# Fitting a minibinder to a head-tail connector protein

A binder has to displace water from a protein surface that mixes oily side chains with polar and charged groups. Covering the oily parts generally pays, while burying a polar group is costly unless it finds a new partner. Here a 64-residue minibinder, built around two helices, faces that problem on the head-tail connector protein of Xanthobacter autotrophicus, whose sequence below may be only one domain. All structures and changes in binding are computed, and none has been checked by experiment.

Target: MRITGIVAPAPIVTVAEVKAWTRIDCADDDALVSSLIVAATQWLDAPSGWIGRALGVQTLEMTFGAECWRRGYLPLWYPPIRSVVGVHYRDADGIEQDLVDASWRLSGEAVVPEVGVSWPDVECRPDAARVVYQAGYDIVPEPIRLAIMMLVAQWYANREPVNIGNITSTLPFAVEALVQPFRILRV

Starting binder: SKEILEQIEQMMMQQYEQMKEQVRRAKNDGGYDERDIAFDEEQLENFRDAFPRIMENLKEQFGQ

Co-folded model of the target and the binder:
């Protein structure tokens, strides 16, 4: 099983929100603030982030081997799962086909056969099937938004190289406490 | 390089190394579903692939 980002989300916080939080009243550092937001967001959000959730609404693609297909169980990563755009497979002749929407259903966070349906045979390969789906929150939880804001504010405040002193190399304790309730730890 | 850039880099790499060690221990100890291990391995690979670009973009903004 593998995952790929298809449509990236909009940023979770804006430059204007960070500037209001940090009381920056000029535009001179807007590009820096934007880059810090991207870095903090990519550190948390799917597919590169460590929380294990899709935060901003995005389109993802997962691929599955023939074994998952034959079992009729295609678990989707990075909840919350919003909708499935389509299910595709390579048939026994290696030709890509669309699985008709009436042939599958979303059961929790997994794609499974519809009641009374058997899925077609697939080519025996690691990427025999693929699911394109939307994931992410309608409204990103405020603790996660606050965590991003605090990271960016801290990095911006310490952007100058002289005697930063007490900044540790670890995740700030408050930021970790804000995001920990949302973390999905599978192992 | 700038001290704050080094601290951001060190923070991100420390989180990566913690996740990597957790996956290594899970593979060695057993009792975990291979699908759960595959999920965490994909997270590690996606971070490793994204990290150099994140740091390069930050360096450009700090005038590095």

Each step edits the working design, the best binder so far, and is compared with it. Edits always name binder residues.

## Along the binder's helices

Step 1. How would you characterise the impact of A38F, in helix 2, on the bound state?

Result: The bound state is predicted to be destabilised, and the edit is dropped. Phenylalanine offers far more oily surface than alanine, but neither this variant nor the starting binder docks convincingly, so no contact explains the decline.

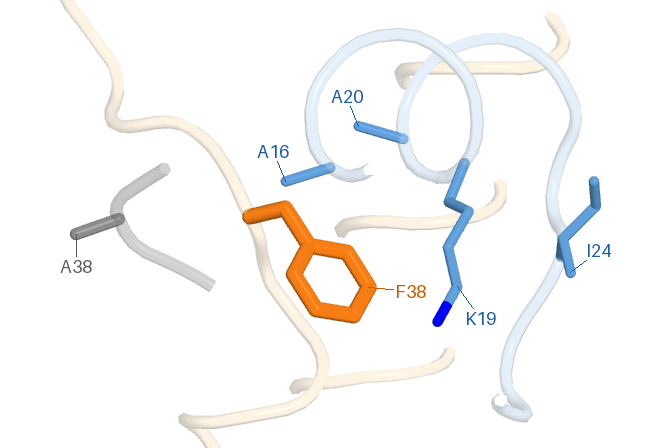
A38F near target A16, K19, A20 and I24, with the old binder laid onto the new pose, the old side chain gray, the new one orange and target residues blue. Dashes in these pictures mark polar contacts in a single prediction; the text follows the consensus of the predictions, so the two can differ.

Step 2. Does binding get worse or better with I4E+D36Y?

Result: Worse, by prediction. Helix 1 gains an acid and helix 2 trades one for an aromatic ring. The placement stays uncertain, and neither edit can be singled out.

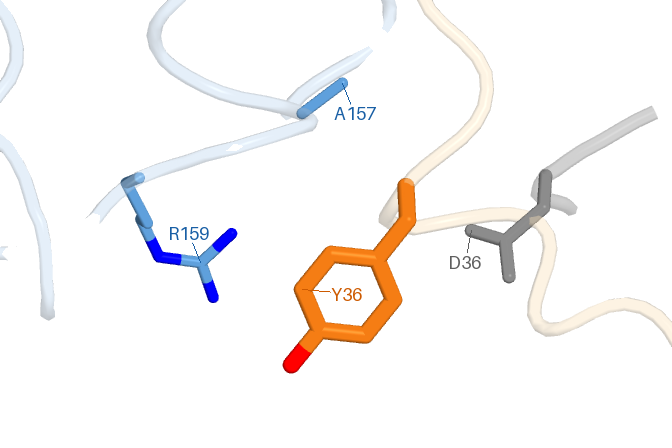
D36Y near target A157 and R159, with the old binder laid onto the new pose.

Step 3. How does the E42R variant bind compared with the working design?

Result: It is expected to bind more weakly. Reversing this charge in helix 2 yields no reliable pose, so the cause is unknown.

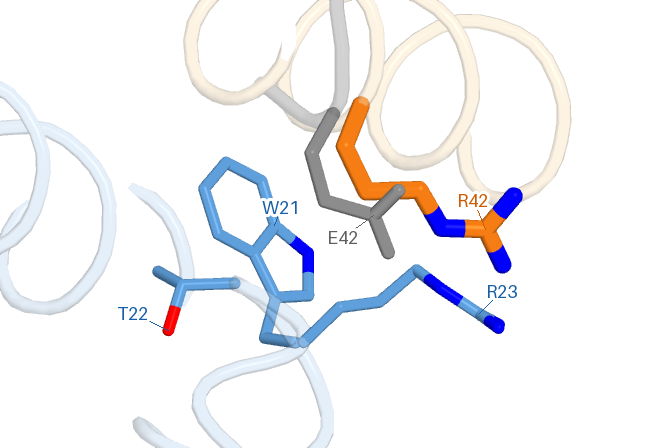
E42R near target W21, T22 and R23, with the old binder laid onto the new pose.

Step 4. What's the binding verdict on N46Y?

Result: Unfavorable, with weaker predicted binding. A large ring replaces a small amide in helix 2, and the binder still has no definite place on the target.

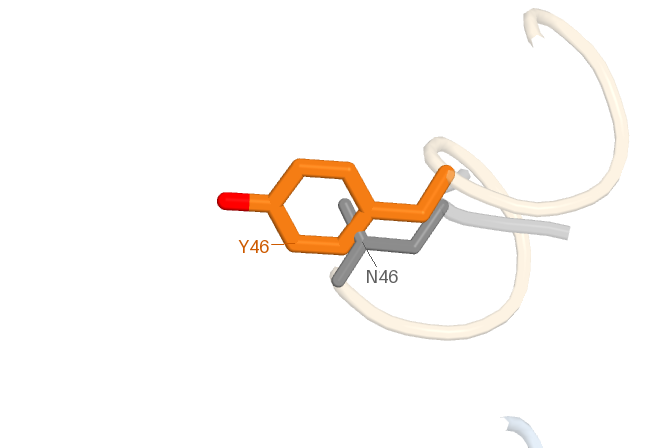
N46Y, with the old binder laid onto the new pose and no target residue close enough to draw.

Step 5. Is D40H beneficial, detrimental or neutral?

Result: Detrimental in the prediction. Histidine removes a negative charge from helix 2, but there are no trustworthy contacts to show why that matters.

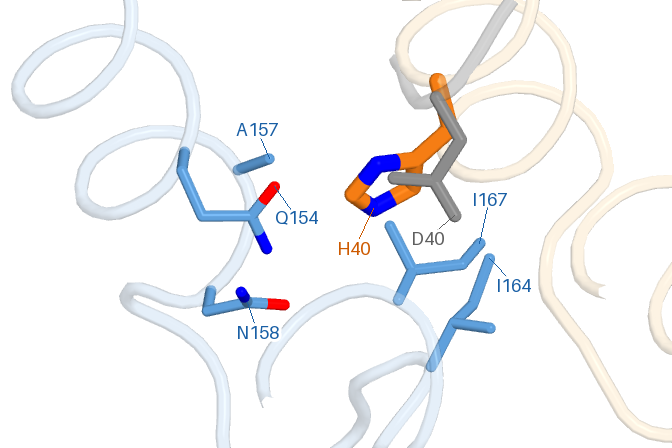
D40H near target Q154, A157, N158, I164 and I167, with the old binder laid onto the new pose.

Step 6. What does I4N do to the bound state?

Result: The modelled bound state is destabilised, and docking remains unresolved. Both polar replacements of binder I4 accompany a decline, which may reflect a need for an oily side chain at this point in helix 1.

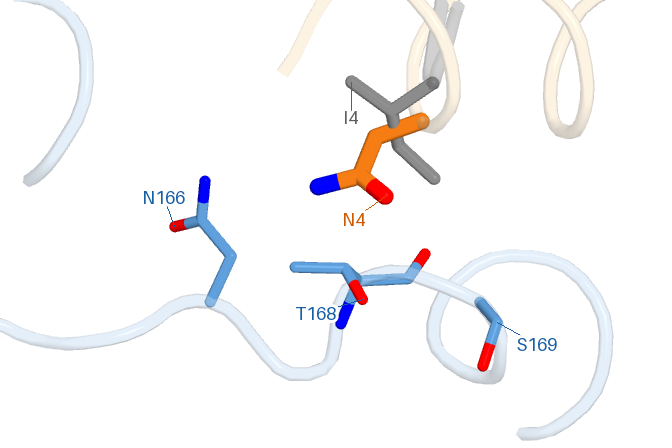
I4N near target N166, T168 and S169, with the old binder laid onto the new pose.

Step 7. Is binding worse or better with E3F+I37W?

Result: Most likely worse, as computed. Adding an aromatic ring to each helix fails to settle the binder on a site.

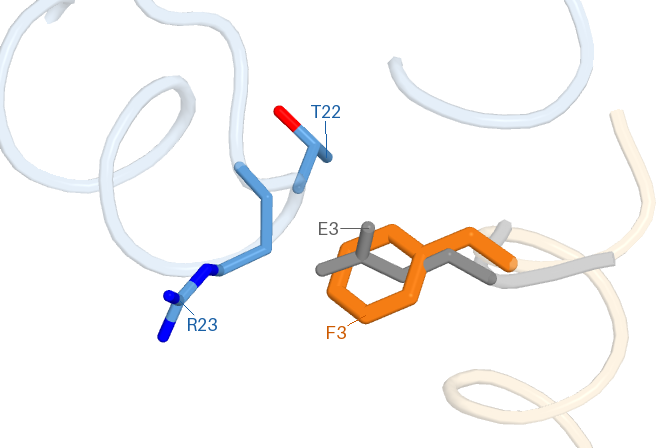
E3F near target T22 and R23, with the old binder laid onto the new pose.

Step 8. How does A38V+Q43I compare with the working design?

Result: It is predicted to bind more weakly. Both edits put branched, oily side chains into helix 2, but the pose is too uncertain to apportion blame. The starting binder remains the working design.

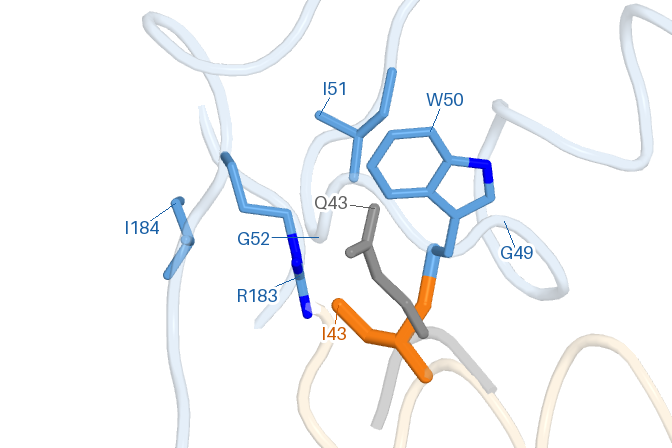
Q43I near target G49, W50, I51, G52, R183 and I184, with the old binder laid onto the new pose.

## The middle of each helix

Step 9. What's the verdict on M11Q+Q22E, both in helix 1?

Result: Favorable, with stronger predicted binding, and both edits are carried forward. The binder now has a well-defined pose. Its Q11 hydrogen-bonds to target Q154 and W155 and rests against I167, while its E22 forms a salt bridge with target R183 and touches L185.

Methionine lacks glutamine's hydrogen-bonding amide, and glutamine lacks the charge for a salt bridge. Such specific pairings plausibly fix the helix in place, though the edits' separate shares are unknown.

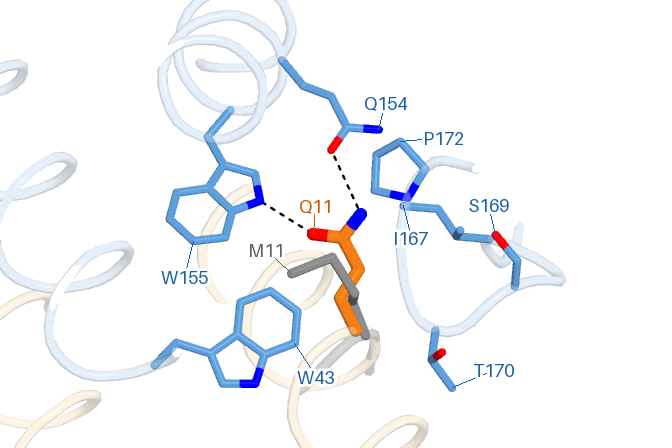
M11Q among target W43, Q154, W155, I167, S169, T170 and P172.

Step 10. Which label suits Q43I alone: beneficial, detrimental or neutral?

Result: Beneficial, as predicted, and it joins the working design. Binder Q43 in helix 2 hydrogen-bonds to the backbone of target W50 and lies against Y78. Isoleucine gives up that bond and packs against both aromatic residues. Elsewhere, binder N46 gains contact with target S48, and binder D40 loses its bond to the backbone of target R186.

Oily packing seems worth more here than the hydrogen bond. The same edit is part of the decline in step 8, where it has a companion edit and no settled interface.

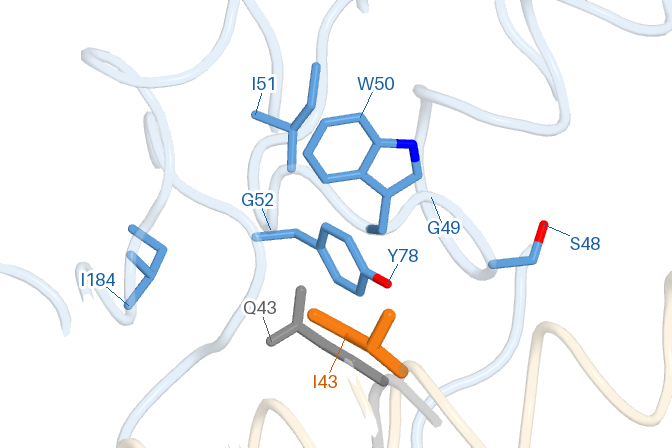
Q43I among target S48, G49, W50, I51, G52, Y78 and I184.

Step 11. How does Q10S+A38E affect the bound state?

Result: The predicted bound state is about unaltered, and the pair is not kept. In helix 1, serine touches target S169 as glutamine does. In helix 2, glutamate meets target W77 as alanine does. Binder Q18 gains a hydrogen bond to target E176, while binder Q14 loses one to S169. Both positions seem to tolerate these edits, although opposing effects could be cancelling.

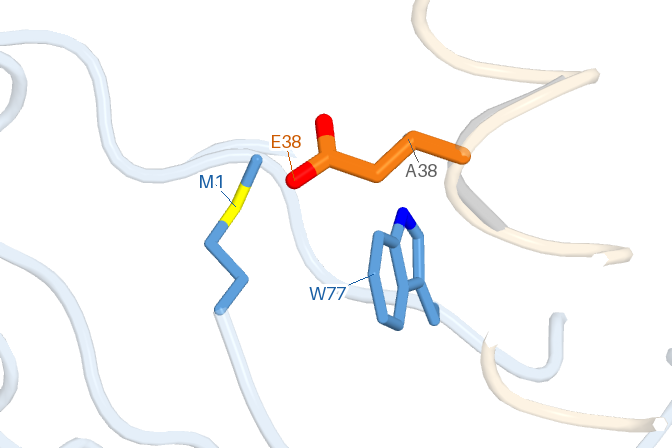
A38E beside target M1 and W77.

## The ends of the chain and the body of helix 2

Step 12. Does Q61V make binding worse or better?

Result: Worse, according to the prediction, so glutamine stays. Near the end of helix 2, binder Q61 lies against target A31 and S35, whereas valine meets L32 and S35. That shift does not clearly explain the loss. Valine's poorer fit to helical backbones may contribute.

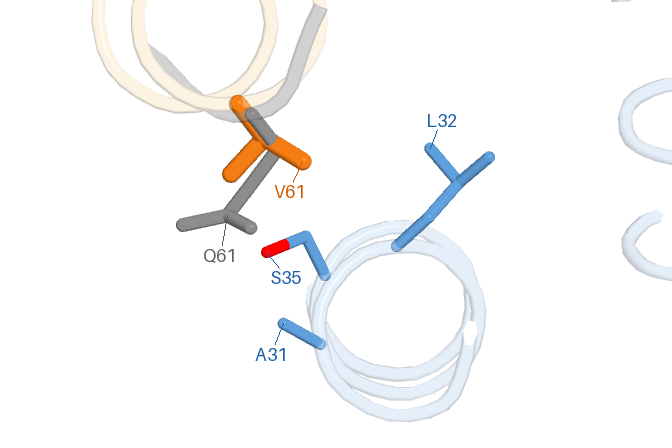
Q61V beside target A31, L32 and S35.

Step 13. How does the N46R variant bind relative to the working design?

Result: It is predicted to bind far more weakly and is discarded. Binder N46 hydrogen-bonds to the backbone of target P47 and nestles against P47 and S48. With arginine, the binder no longer docks reliably. A short amide probably suits this close approach to a target loop better than a long, charged chain. Tyrosine's poor showing in step 4 is consistent with that, though it comes without a dependable pose.

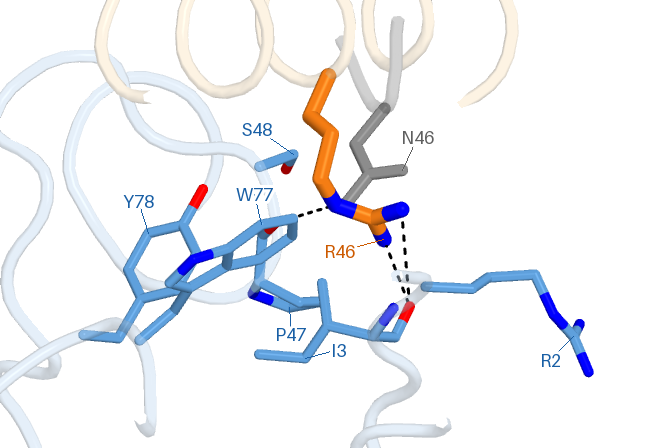
N46R near target R2, I3, P47, S48, W77 and Y78.

Step 14. What's the binding verdict on L58S?

Result: Strongly unfavorable, with much weaker predicted binding, so leucine stays. Binder L58 in helix 2 fits against S35, L36 and A39 on a target helix. With serine, the pose becomes uncertain. A small polar side chain presumably cannot cover this mostly oily patch, which may anchor the end of the binder.

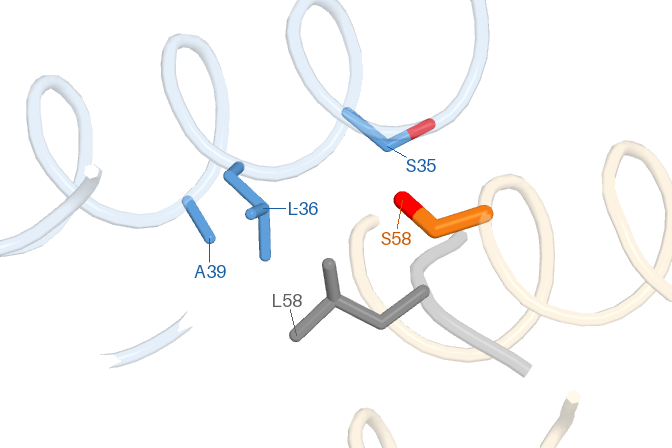
L58S beside target S35, L36 and A39.

Step 15. Would you label S1W+Q11H beneficial, detrimental or neutral?

Result: Severely detrimental in the prediction, and neither edit is kept. Binder S1, at the chain's tip, only grazes target R159 and P161. Binder Q11 hydrogen-bonds to target Q154, W155 and the backbone of T170. The variant has no dependable pose. Histidine's rigid ring may be unable to reproduce glutamine's bonds, but the bulky tryptophan could also be responsible.

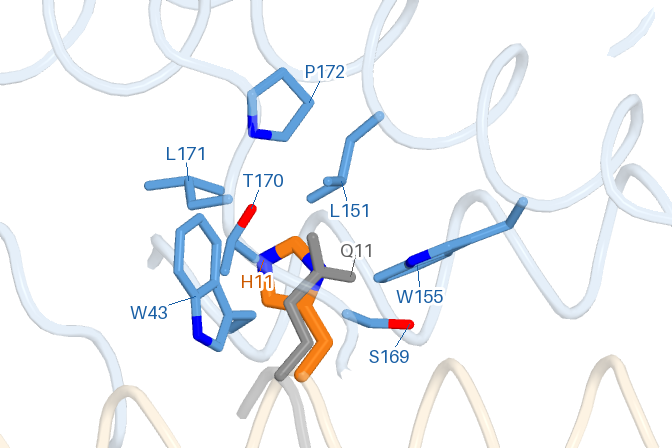
Q11H among target W43, L151, W155, S169, T170, L171 and P172.

## Around the target's aromatic residues

Step 16. How would you characterise the effect of R35E on the bound state?

Result: The computed bound state is essentially unaltered, and the working design keeps arginine. Early in helix 2, binder R35 lies against target Y73 and hydrogen-bonds to it. Glutamate touches target M1 and P75 instead. Since reversing the charge matters so little, the Y73 contact appears replaceable.

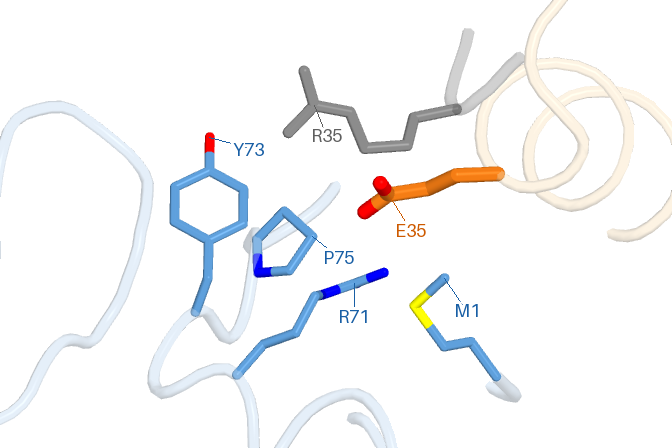
R35E near target M1, R71, Y73 and P75.

Step 17. Does binding get worse or better with Q7L+E42Y?

Result: Better, as modelled, and both edits are carried forward. In helix 1, leucine keeps glutamine's contact with target I167 and gives it an oilier partner. In helix 2, binder E42 touches target R2, I3 and W77. Tyrosine leaves R2, keeps the others and adds a hydrogen bond to the backbone of I3.

A ring with a hydroxyl plausibly suits this mix of oily surface and backbone better than either charged residue tried, but neither edit is tested alone. Binder Q18 also gains a hydrogen bond to target E176, while binder E22 comes close to that same acid, a possible repulsion.

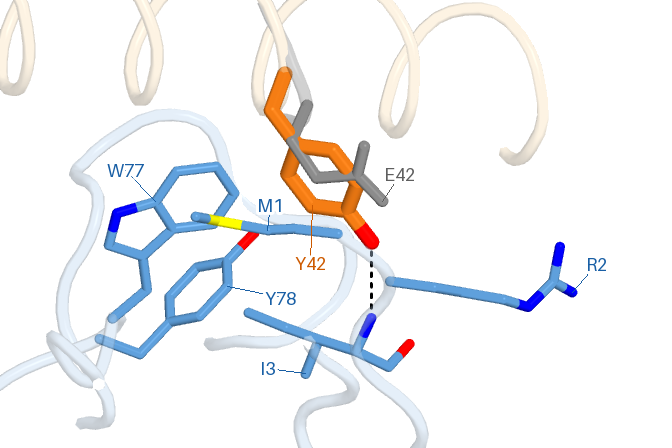
E42Y among target M1, R2, I3, W77 and Y78.

Step 18. How does Q15V+L58G bind compared with the working design?

Result: It is expected to bind far more weakly, and both edits are dropped. In helix 1, valine still touches target W43 and W50, as glutamine does. Glycine loses leucine's packing on target S35 and A39 and finds no lasting partner. Helix 1 contacts also shift, with binder L7 leaving target I167 for Q154 and W155. Step 14 makes the loss of L58 the likelier cause, especially as glycine tends to loosen helices, but Q15V may contribute.

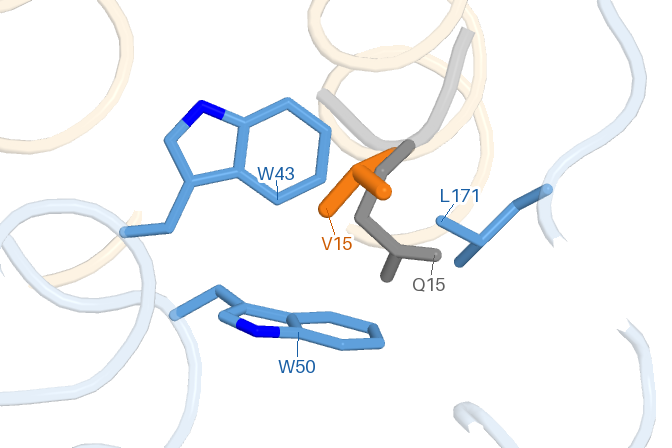
Q15V beside target W43, W50 and L171.

## The whole interface

The best design comes from step 17 and carries Q7L+M11Q+Q22E+E42Y+Q43I. It has a confidently modelled interface and is predicted to bind far better than the starting binder.

Final binder: SKEILELIEQQMMQQYEQMKEEVRRAKNDGGYDERDIAFDEYILENFRDAFPRIMENLKEQFGQ

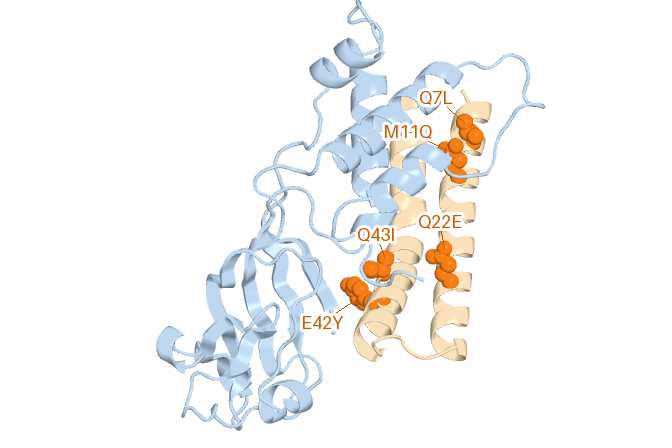
The final complex, with the target pale blue, the binder pale orange and side chains that differ from the start as orange spheres.

Along helix 1, the predictions favor specific polar pairings supported by oily packing. Binder Q11 offers an amide to target Q154, W155 and the T170 backbone, and binder E22 offers an acid to target R183. Binder I4, I8 and M12 pack against target W155, and binder L7 covers target I167. The support for positions 7, 11 and 22, like that for 42, comes from paired edits.

Along helix 2, they favor oily or aromatic side chains against the target's rings: isoleucine at 43 against W50, and tyrosine at 42 against W77 and I3. Binder F39 and F47 add similar packing but are untested. The clearest single-edit evidence supports I43, a compact amide at 46 for the target's P47 backbone, and leucine at 58 against target S35 and A39. Binder positions 10, 35 and 38 look more tolerant.

The predictions argue against shrinking L58, putting bulky residues at 46, placing valine at 61 and, less certainly, making position 4 polar or replacing Q11. They favor oily bulk where it has a matching target surface to cover, and give no support to adding it indiscriminately.